# Substitutions in a minibinder against a YbaK domain protein

The target is a YbaK/aminoacyl-tRNA synthetase-associated domain-containing protein from Eubacteriales.

Target sequence: MSNKARVLKHLQALSIPCEVYEHPAVFTMEECLALPYAAPDVTFCKNILLCNRQLTAFYLYVTLPDKPFRTADTSKLLHSSRLSFAPSECLPTMLGLESGSLSPLGLWFDEEKRIQLVFDHDVKREGRIAFHPCDNTATVVFAQEVFWTQVVPTLGHEPIWL

Starting binder sequence: SKYGYTEEEWEDAKDELADQIRDDMGVQGFNYKKNEKEAKKIAKKIWKKFKTPKDLEEYIDENYN

In silico complex, binder last:
Amino acid sequence: MSNKARVLKHLQALSIPCEVYEHPAVFTMEECLALPYAAPDVTFCKNILLCNRQLTAFYLYVTLPDKPFRTADTSKLLHSSRLSFAPSECLPTMLGLESGSLSPLGLWFDEEKRIQLVFDHDVKREGRIAFHPCDNTATVVFAQEVFWTQVVPTLGHEPIWL
Amino acid sequence: SKYGYTEEEWEDAKDELADQIRDDMGVQGFNYKKNEKEAKKIAKKIWKKFKTPKDLEEYIDENYN
Repeated sequence: MSNKARVLKHLQALSIPCEVYEHPAVFTMEECLALPYAAPDVTFCKNILLCNRQLTAFYLYVTLPDKPFRTADTSKLLHSSRLSFAPSECLPTMLGLESGSLSPLGLWFDEEKRIQLVFDHDVKREGRIAFHPCDNTATVVFAQEVFWTQVVPTLGHEPIWL
Repeated sequence: SKYGYTEEEWEDAKDELADQIRDDMGVQGFNYKKNEKEAKKIAKKIWKKFKTPKDLEEYIDENYN
């Protein structure tokens, strides 16, 4: 079963209200923002897998696409040794994801619970919020309240807020 | 390190540069493997121009945010 199909099936099984849009593959935030459903009230997120050099600690950092950050600063805020972007092979081996299709929705399939979920507090806003269903040919849009109250509690990790 | 710089200080600065370049390329629904490769290639050409990790970190501060 494809990762897209796994995520969408899981959303259906949980009866979580959302809008699902199919589209050609997108590779940049610019392409995402050019999609016809990228309304002003929809927050798109930047999803970054961070890890330490020993590959023993992993963080999915969810922040705003235009918000600058330094991995050095993020490391300090998390009280961690130095973090950097995880090697690309971590996505298929840990989450069964294709490279570049990272989503918090993939945490349903982090069976070993190796990845800690981290939200930048700025992503919590009014309106709607969007994520790929672990596949860059589709986008899932939630009401913000639905995402925070119905999706996040099912992901298997208590989120850290920065 | 020789004369006040450790290998770790260099690796931190190099990793931050590569990470900032990967961030500029975009991280949403993408060719993460290709972007990782390209960012490291670009970063390598840049960091060769600096003699200290401090100078490299100043370059990052001036060119990426």

All structures and outcomes here are computed: a prediction, not an assay, settles each comparison.

## Step 1: p.Asp23Tyr

Asp23, in the binder's first helix, forms a salt bridge with target Lys46. With tyrosine there, the design ranks lower than the starting sequence, which remains the template (the best design so far, on which each step builds). The ring reaches target Ile48, Phe69 and Phe85, but this packing apparently cannot repay the lost charge pair and reduced contacts at binder Glu16.

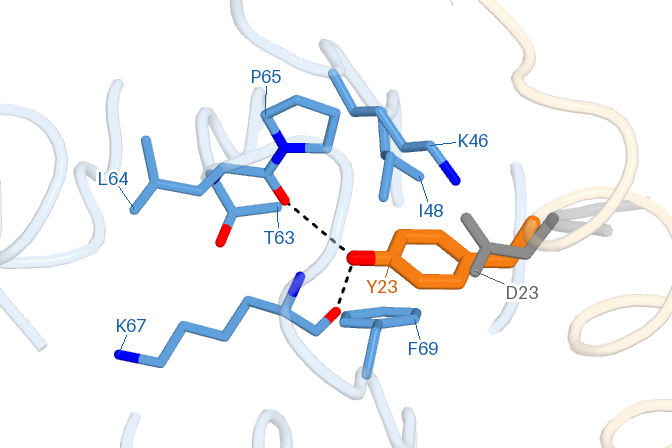
The p.Asp23Tyr site, with the old side chain gray, the new one orange, and target residues including Lys46, Ile48 and Phe69 blue. Each close-up shows one of several predicted models, with close polar atoms joined by dashes; some don't hold up in repeat predictions, and the text doesn't count them.

## Step 2: p.Glu16Gln and p.Arg22Phe

In the same helix, Glu16 pairs with target Arg82 and hydrogen-bonds to Thr71 and Ala72, while binder Arg22 contacts target Phe85 and Ala86. Replacing both is predicted to diminish binding. Gln16 makes only glancing contact, and Phe22 keeps Phe85 but drops the hydrogen bond to Ala86. Either polar loss could be responsible.

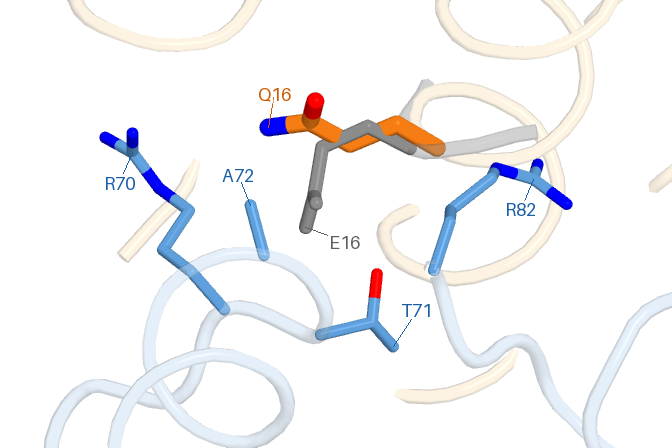
The p.Glu16Gln site with target Arg70, Thr71, Ala72 and Arg82.

## Step 3: p.Glu36His and p.Asn65Phe

Glu36, in the binder's second helix, hydrogen-bonds to target Ser88, and the binder's terminal Asn65 rests on target Pro68. The double variant ranks lower. Phe65 extends to target Phe69 and Arg70, but His36 loses Ser88 and binder Tyr64 loses its bond to Arg70. These losses may outweigh the added packing.

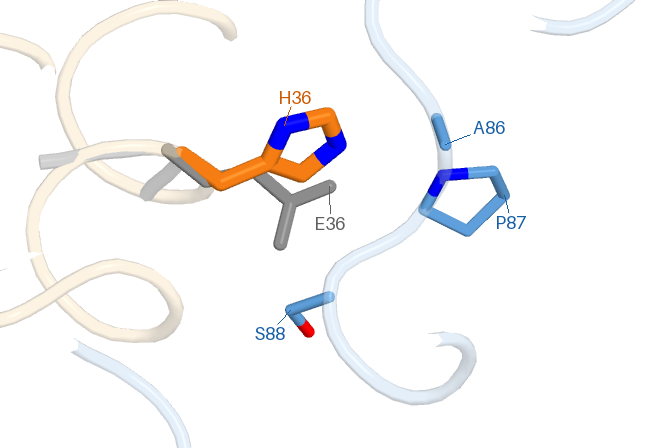
Target Ala86, Pro87 and Ser88 around p.Glu36His.

## Step 4: p.Gly29Phe and p.Glu36Val

The binder's loop residue Gly29 shares a backbone hydrogen bond with target Gly100. Changing it along with Glu36, the partner of target Ser88, weakens predicted binding. Phe29 lies against target Gly100 and Ser101 without that bond, and Val36 finds no lasting partner. Nonpolar groups again seem a poor exchange for hydrogen bonds, though the two effects cannot be separated.

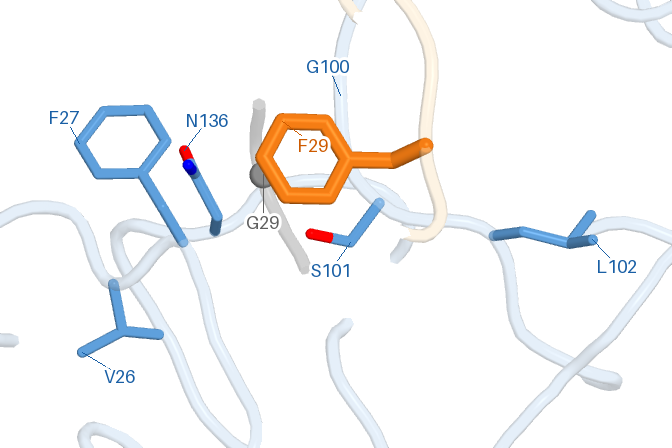
The p.Gly29Phe site near target Gly100 and Ser101, with the old binder overlaid on the new pose.

## Step 5: p.Gln28Pro

Gln28, in the binder's loop, touches target Met29 and hydrogen-bonds to the Cys45 backbone. Proline leaves the ranking about level and is not kept. Pro28 only grazes the target, but binder Val27 gains contacts with target Phe27 and Met29, which may compensate.

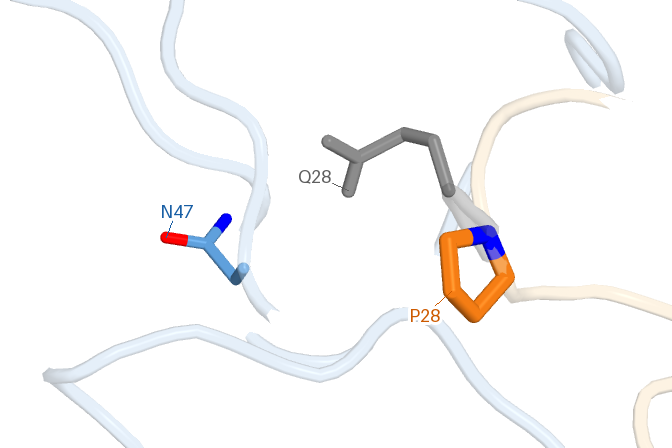
Target Asn47 beside p.Gln28Pro, with the old binder overlaid on the new pose.

## Step 6: p.Phe30Lys and p.Asn31Asp

Binder loop residues Phe30 and Asn31 both lean on target Phe27, and Phe30 shares a backbone bond with target Gly100. The charged replacements rank far lower. The binder cannot be placed reliably, so no contacts explain the result; lost aromatic packing is one possibility.

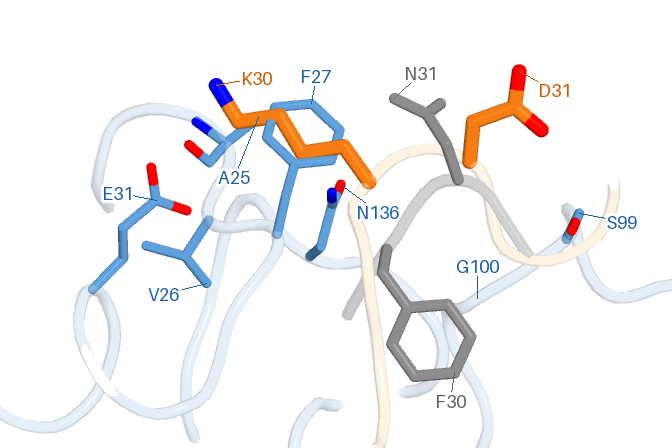
The p.Phe30Lys and p.Asn31Asp variant superimposed on the earlier pose, near target Phe27 and Gly100.

## Step 7: p.Asp19Leu and p.Gly29Asp

Asp19, in the binder's first helix, hydrogen-bonds to the backbone of target Phe85, as binder Gly29 does to target Gly100. Together these substitutions are predicted to diminish binding sharply. No dependable complex emerges. Leucine cannot make aspartate's side-chain bond, and the loop may need glycine's flexibility.

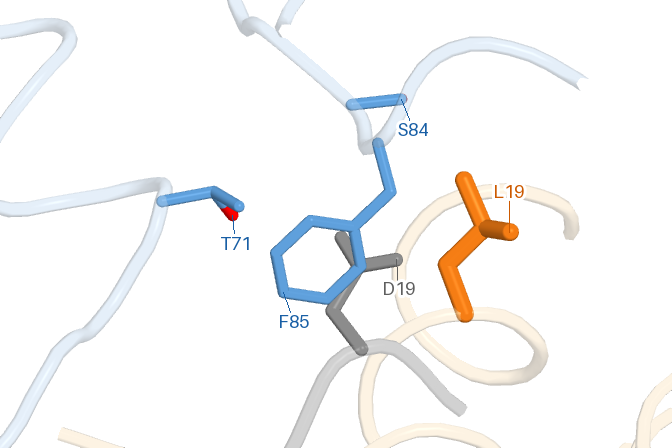
The p.Asp19Leu site with target Thr71, Ser84 and Phe85.

## Step 8: p.Asp19Pro and p.Asp23Glu

This step alters the two binder aspartates that engage target Phe85 and Lys46. The variant falls far below the template, and its placement is uncertain. Proline may distort the helix, while the longer glutamate may misalign the salt bridge.

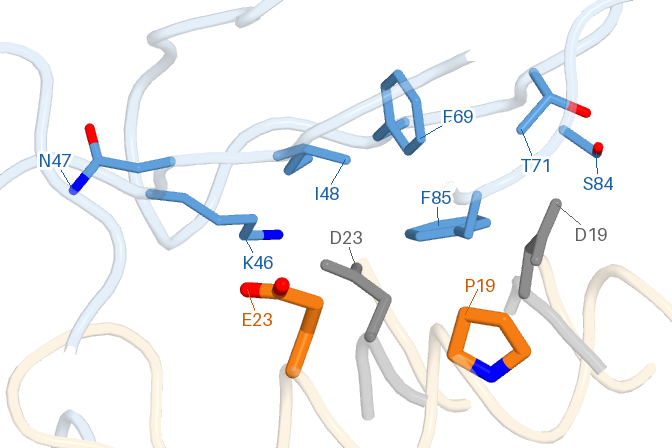
Target Lys46, Ser84 and Phe85 around p.Asp19Pro and p.Asp23Glu.

## Step 9: p.Val27Pro

Val27, in the binder's loop, merely brushes target Lys46 and Phe85. Proline is predicted to boost binding, and this variant becomes the template. Pro27 settles against target Thr28, while binder Gln28 leaves target Met29 and now shares a backbone bond with target Leu102. Proline's ring may steady a favorable loop shape.

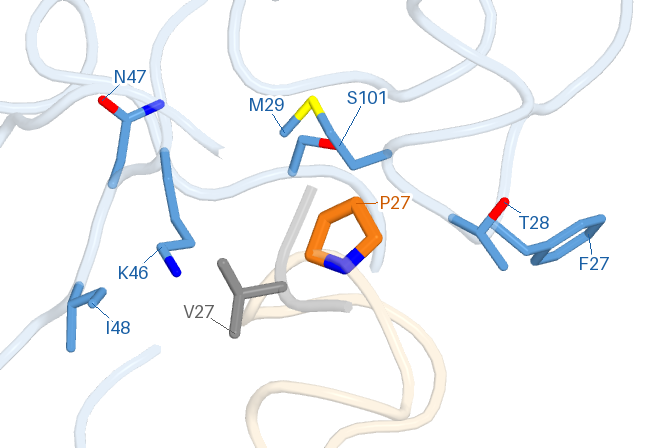
The p.Val27Pro site with target Phe27, Thr28, Met29 and Lys46.

## Step 10: p.Arg22Pro

In the new template, Arg22 of the first helix lies against target Phe85. Proline here ranks far lower, with no trustworthy docking. Lacking an amide hydrogen, it probably disrupts the helix that presents the binder's acidic side chains.

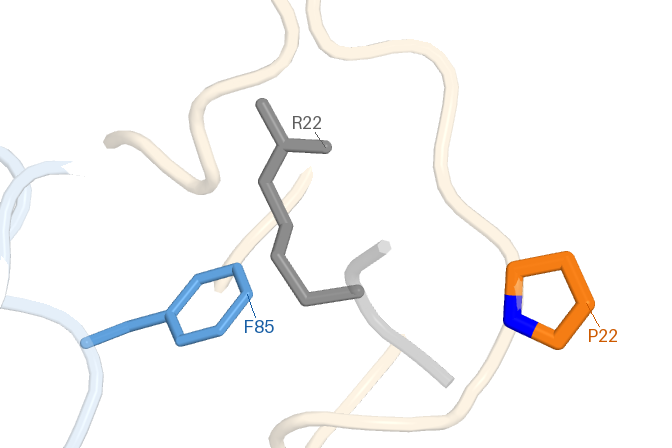
The p.Arg22Pro variant superimposed on the earlier pose, beside target Phe85.

## Step 11: p.Phe30Asn

Binder Phe30 now packs against target Phe27 and Asn136 and retains its backbone bond to Gly100. Asparagine alone greatly diminishes predicted binding. The binder's position becomes uncertain, suggesting that a small polar group cannot stand in for the ring.

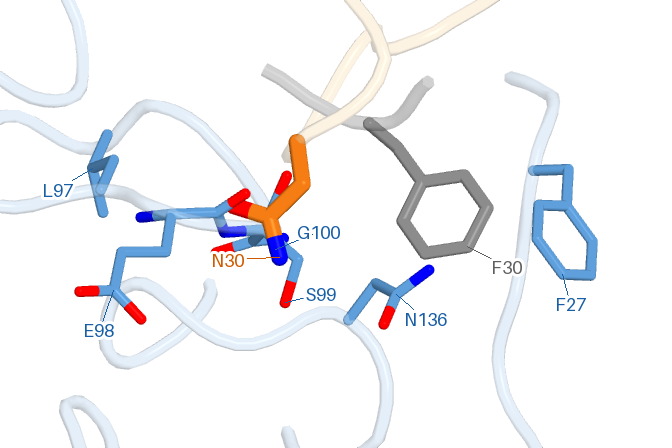
The p.Phe30Asn variant superimposed on the earlier pose, near target Phe27, Gly100 and Asn136.

## Step 12: p.Asp12Gln and p.Phe30Val

Asp12, in the binder's first helix, forms salt bridges with target Arg53 and Arg82, while binder Phe30 meets target Phe27. With both replaced, the design ranks much lower. Gln12 still touches Arg82 but loses both bridges, whereas Val30 keeps the ring's partners. Lost charge is a plausible cause, although valine's smaller surface may also matter.

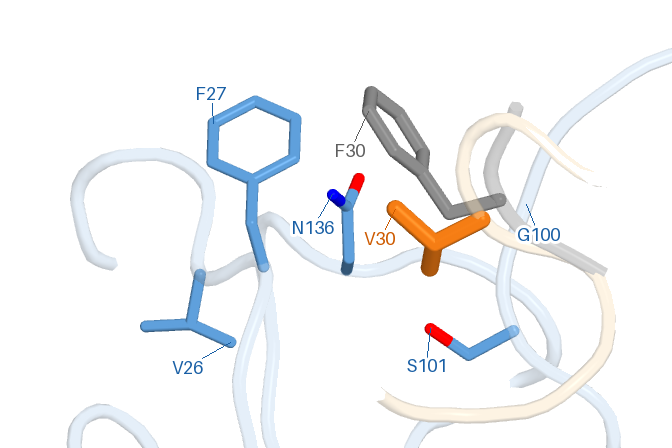
Target Phe27, Gly100, Ser101 and Asn136 around p.Phe30Val.

## Step 13: p.Gln28Pro

Binder Gln28, now following Pro27, hydrogen-bonds to the backbones of target Leu49 and Leu102. This time proline is predicted to diminish binding severely. Pro28 trades both bonds for contact with target Phe85, the binder shifts, and its Asp12 parts from target Arg82. A substitution tolerated earlier probably costs more because the loop has acquired different bonds.

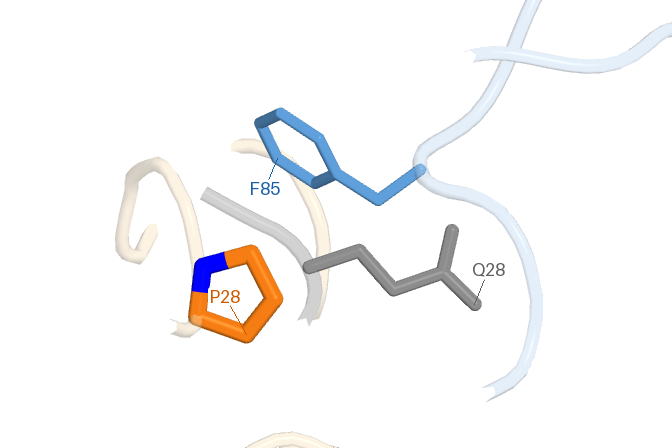
Target Phe85 beside p.Gln28Pro, with the old binder overlaid on the new pose.

## Step 14: p.Asn31Thr and p.Tyr32Glu

Binder Asn31 only skims target Phe27, but Tyr32, in the binder's second helix, covers target Ser88, Leu91 and Pro92. The pair of substitutions ranks lower. Thr31 remains marginal and Glu32 holds no stable contact, so losing tyrosine's packing on a largely nonpolar patch seems the likelier cause.

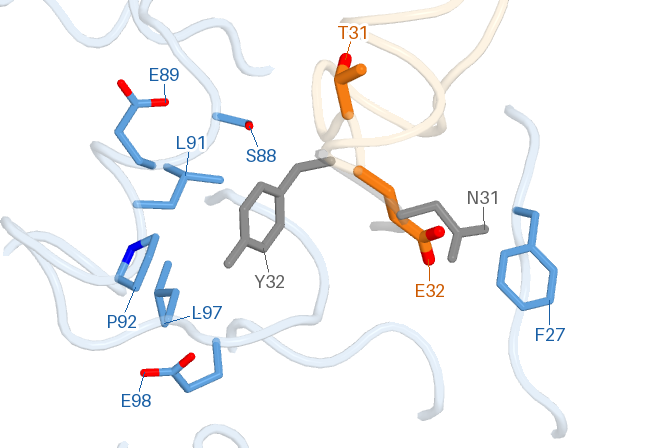
The p.Asn31Thr and p.Tyr32Glu sites with target Phe27, Ser88, Leu91 and Pro92.

## Step 15: p.Asp23Tyr and p.Phe30Asn

Binder Asp23 pairs with target Lys46, and binder Phe30 contacts target Phe27 and Asn136. Predicted binding drops steeply when both change. Tyr23 again swaps the salt bridge for packing, and Asn30 keeps Phe27 but loses Asn136. Each substitution was unfavorable alone, and neither appears to rescue the other.

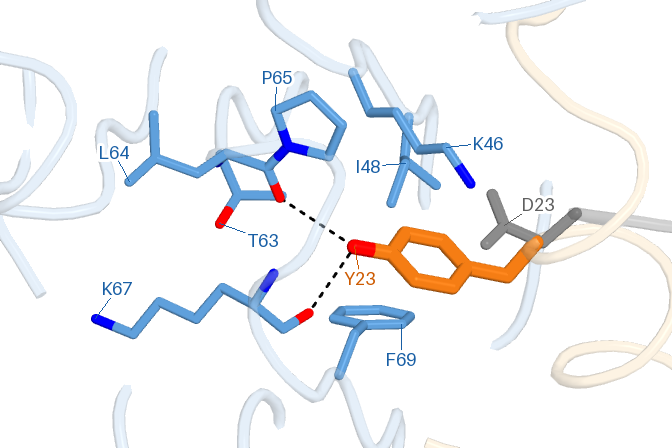
Target Lys46, Ile48, Lys67 and Phe69 around p.Asp23Tyr.

## Step 16: p.Glu16Lys

Binder Glu16 bonds to target Thr71, Ala72 and Arg82 and lies against Arg70. Reversing its charge ranks far lower and leaves the complex poorly defined. Lysine cannot accept those hydrogen bonds and is probably repelled by the two arginines.

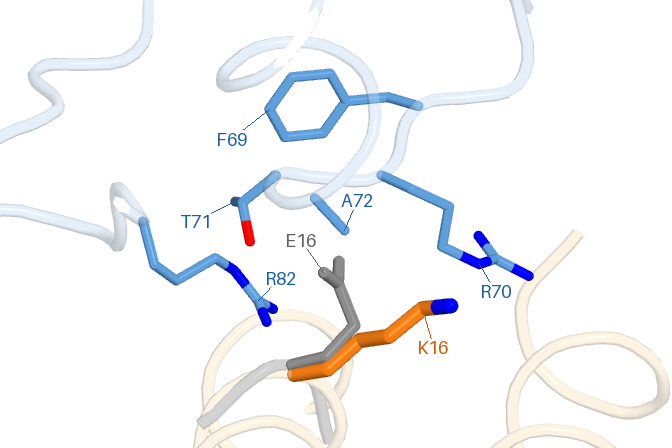
The p.Glu16Lys variant superimposed on the earlier pose, near target Arg70, Thr71 and Arg82.

## Step 17: p.Arg22Ile and p.Gln28Phe

Binder Arg22 rests on target Phe85, and binder Gln28 bonds to target Leu49 and Leu102. The combination ranks higher and becomes the template. Ile22 keeps the Phe85 contact. Phe28 preserves the backbone bond to Leu102 while nestling among target Ile48, Leu49, Phe85, Leu91 and Leu102, and binder Gln20 gains a hydrogen bond to target Arg70. Filling the hydrophobic patch plausibly helps, but neither substitution is tested alone.

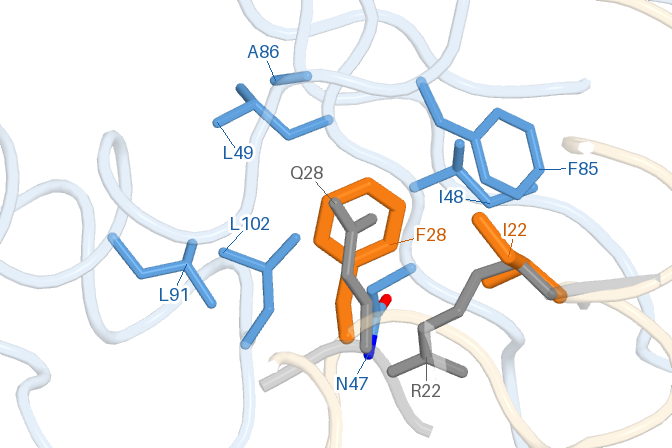
The p.Arg22Ile and p.Gln28Phe sites with target Ile48, Leu49, Phe85, Leu91 and Leu102.

## What the target wants from a binder

The best design carries p.Arg22Ile, p.Val27Pro and p.Gln28Phe. It ranks far higher than the start, and its interface is predicted with confidence.

Final binder sequence: SKYGYTEEEWEDAKDELADQIIDDMGPFGFNYKKNEKEAKKIAKKIWKKFKTPKDLEEYIDENYN

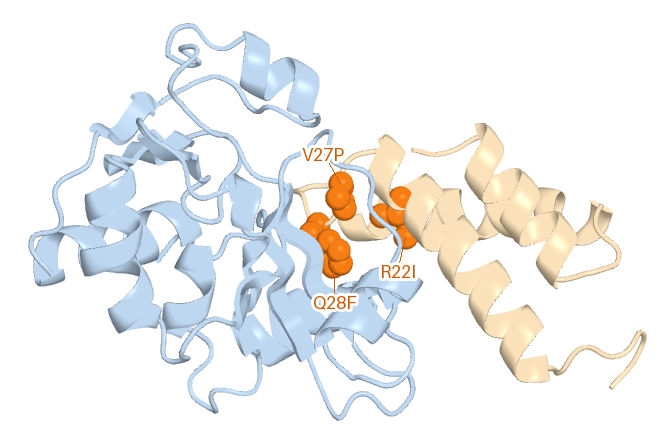
The whole final complex, with the target pale blue, the binder pale orange, and the p.Arg22Ile, p.Val27Pro and p.Gln28Phe side chains as orange spheres.

The predictions favor an acidic face on the binder's first helix: Asp12 for target Arg53 and Arg82, Glu16 for target Thr71, Ala72 and Arg82, Asp19 for the target's Phe85 backbone, and Asp23 for target Lys46. Single substitutions support Glu16 and Asp23; the evidence for the others comes from pairs.

In the binder's loop, they favor proline at 27 and the aromatic ring at 30, plus phenylalanine at 28 when combined with isoleucine at helix position 22. Paired substitutions also suggest keeping binder Gly29, Tyr32 for packing, and Glu36 for its hydrogen bonds to target Ser88.

They disfavor reversing or removing the helix's negative charges, trading salt bridges or hydrogen bonds for bulk, and placing proline within the first helix or directly after Pro27. Added hydrophobic surface appears most useful where it meets nonpolar target residues and leaves the acidic anchors intact.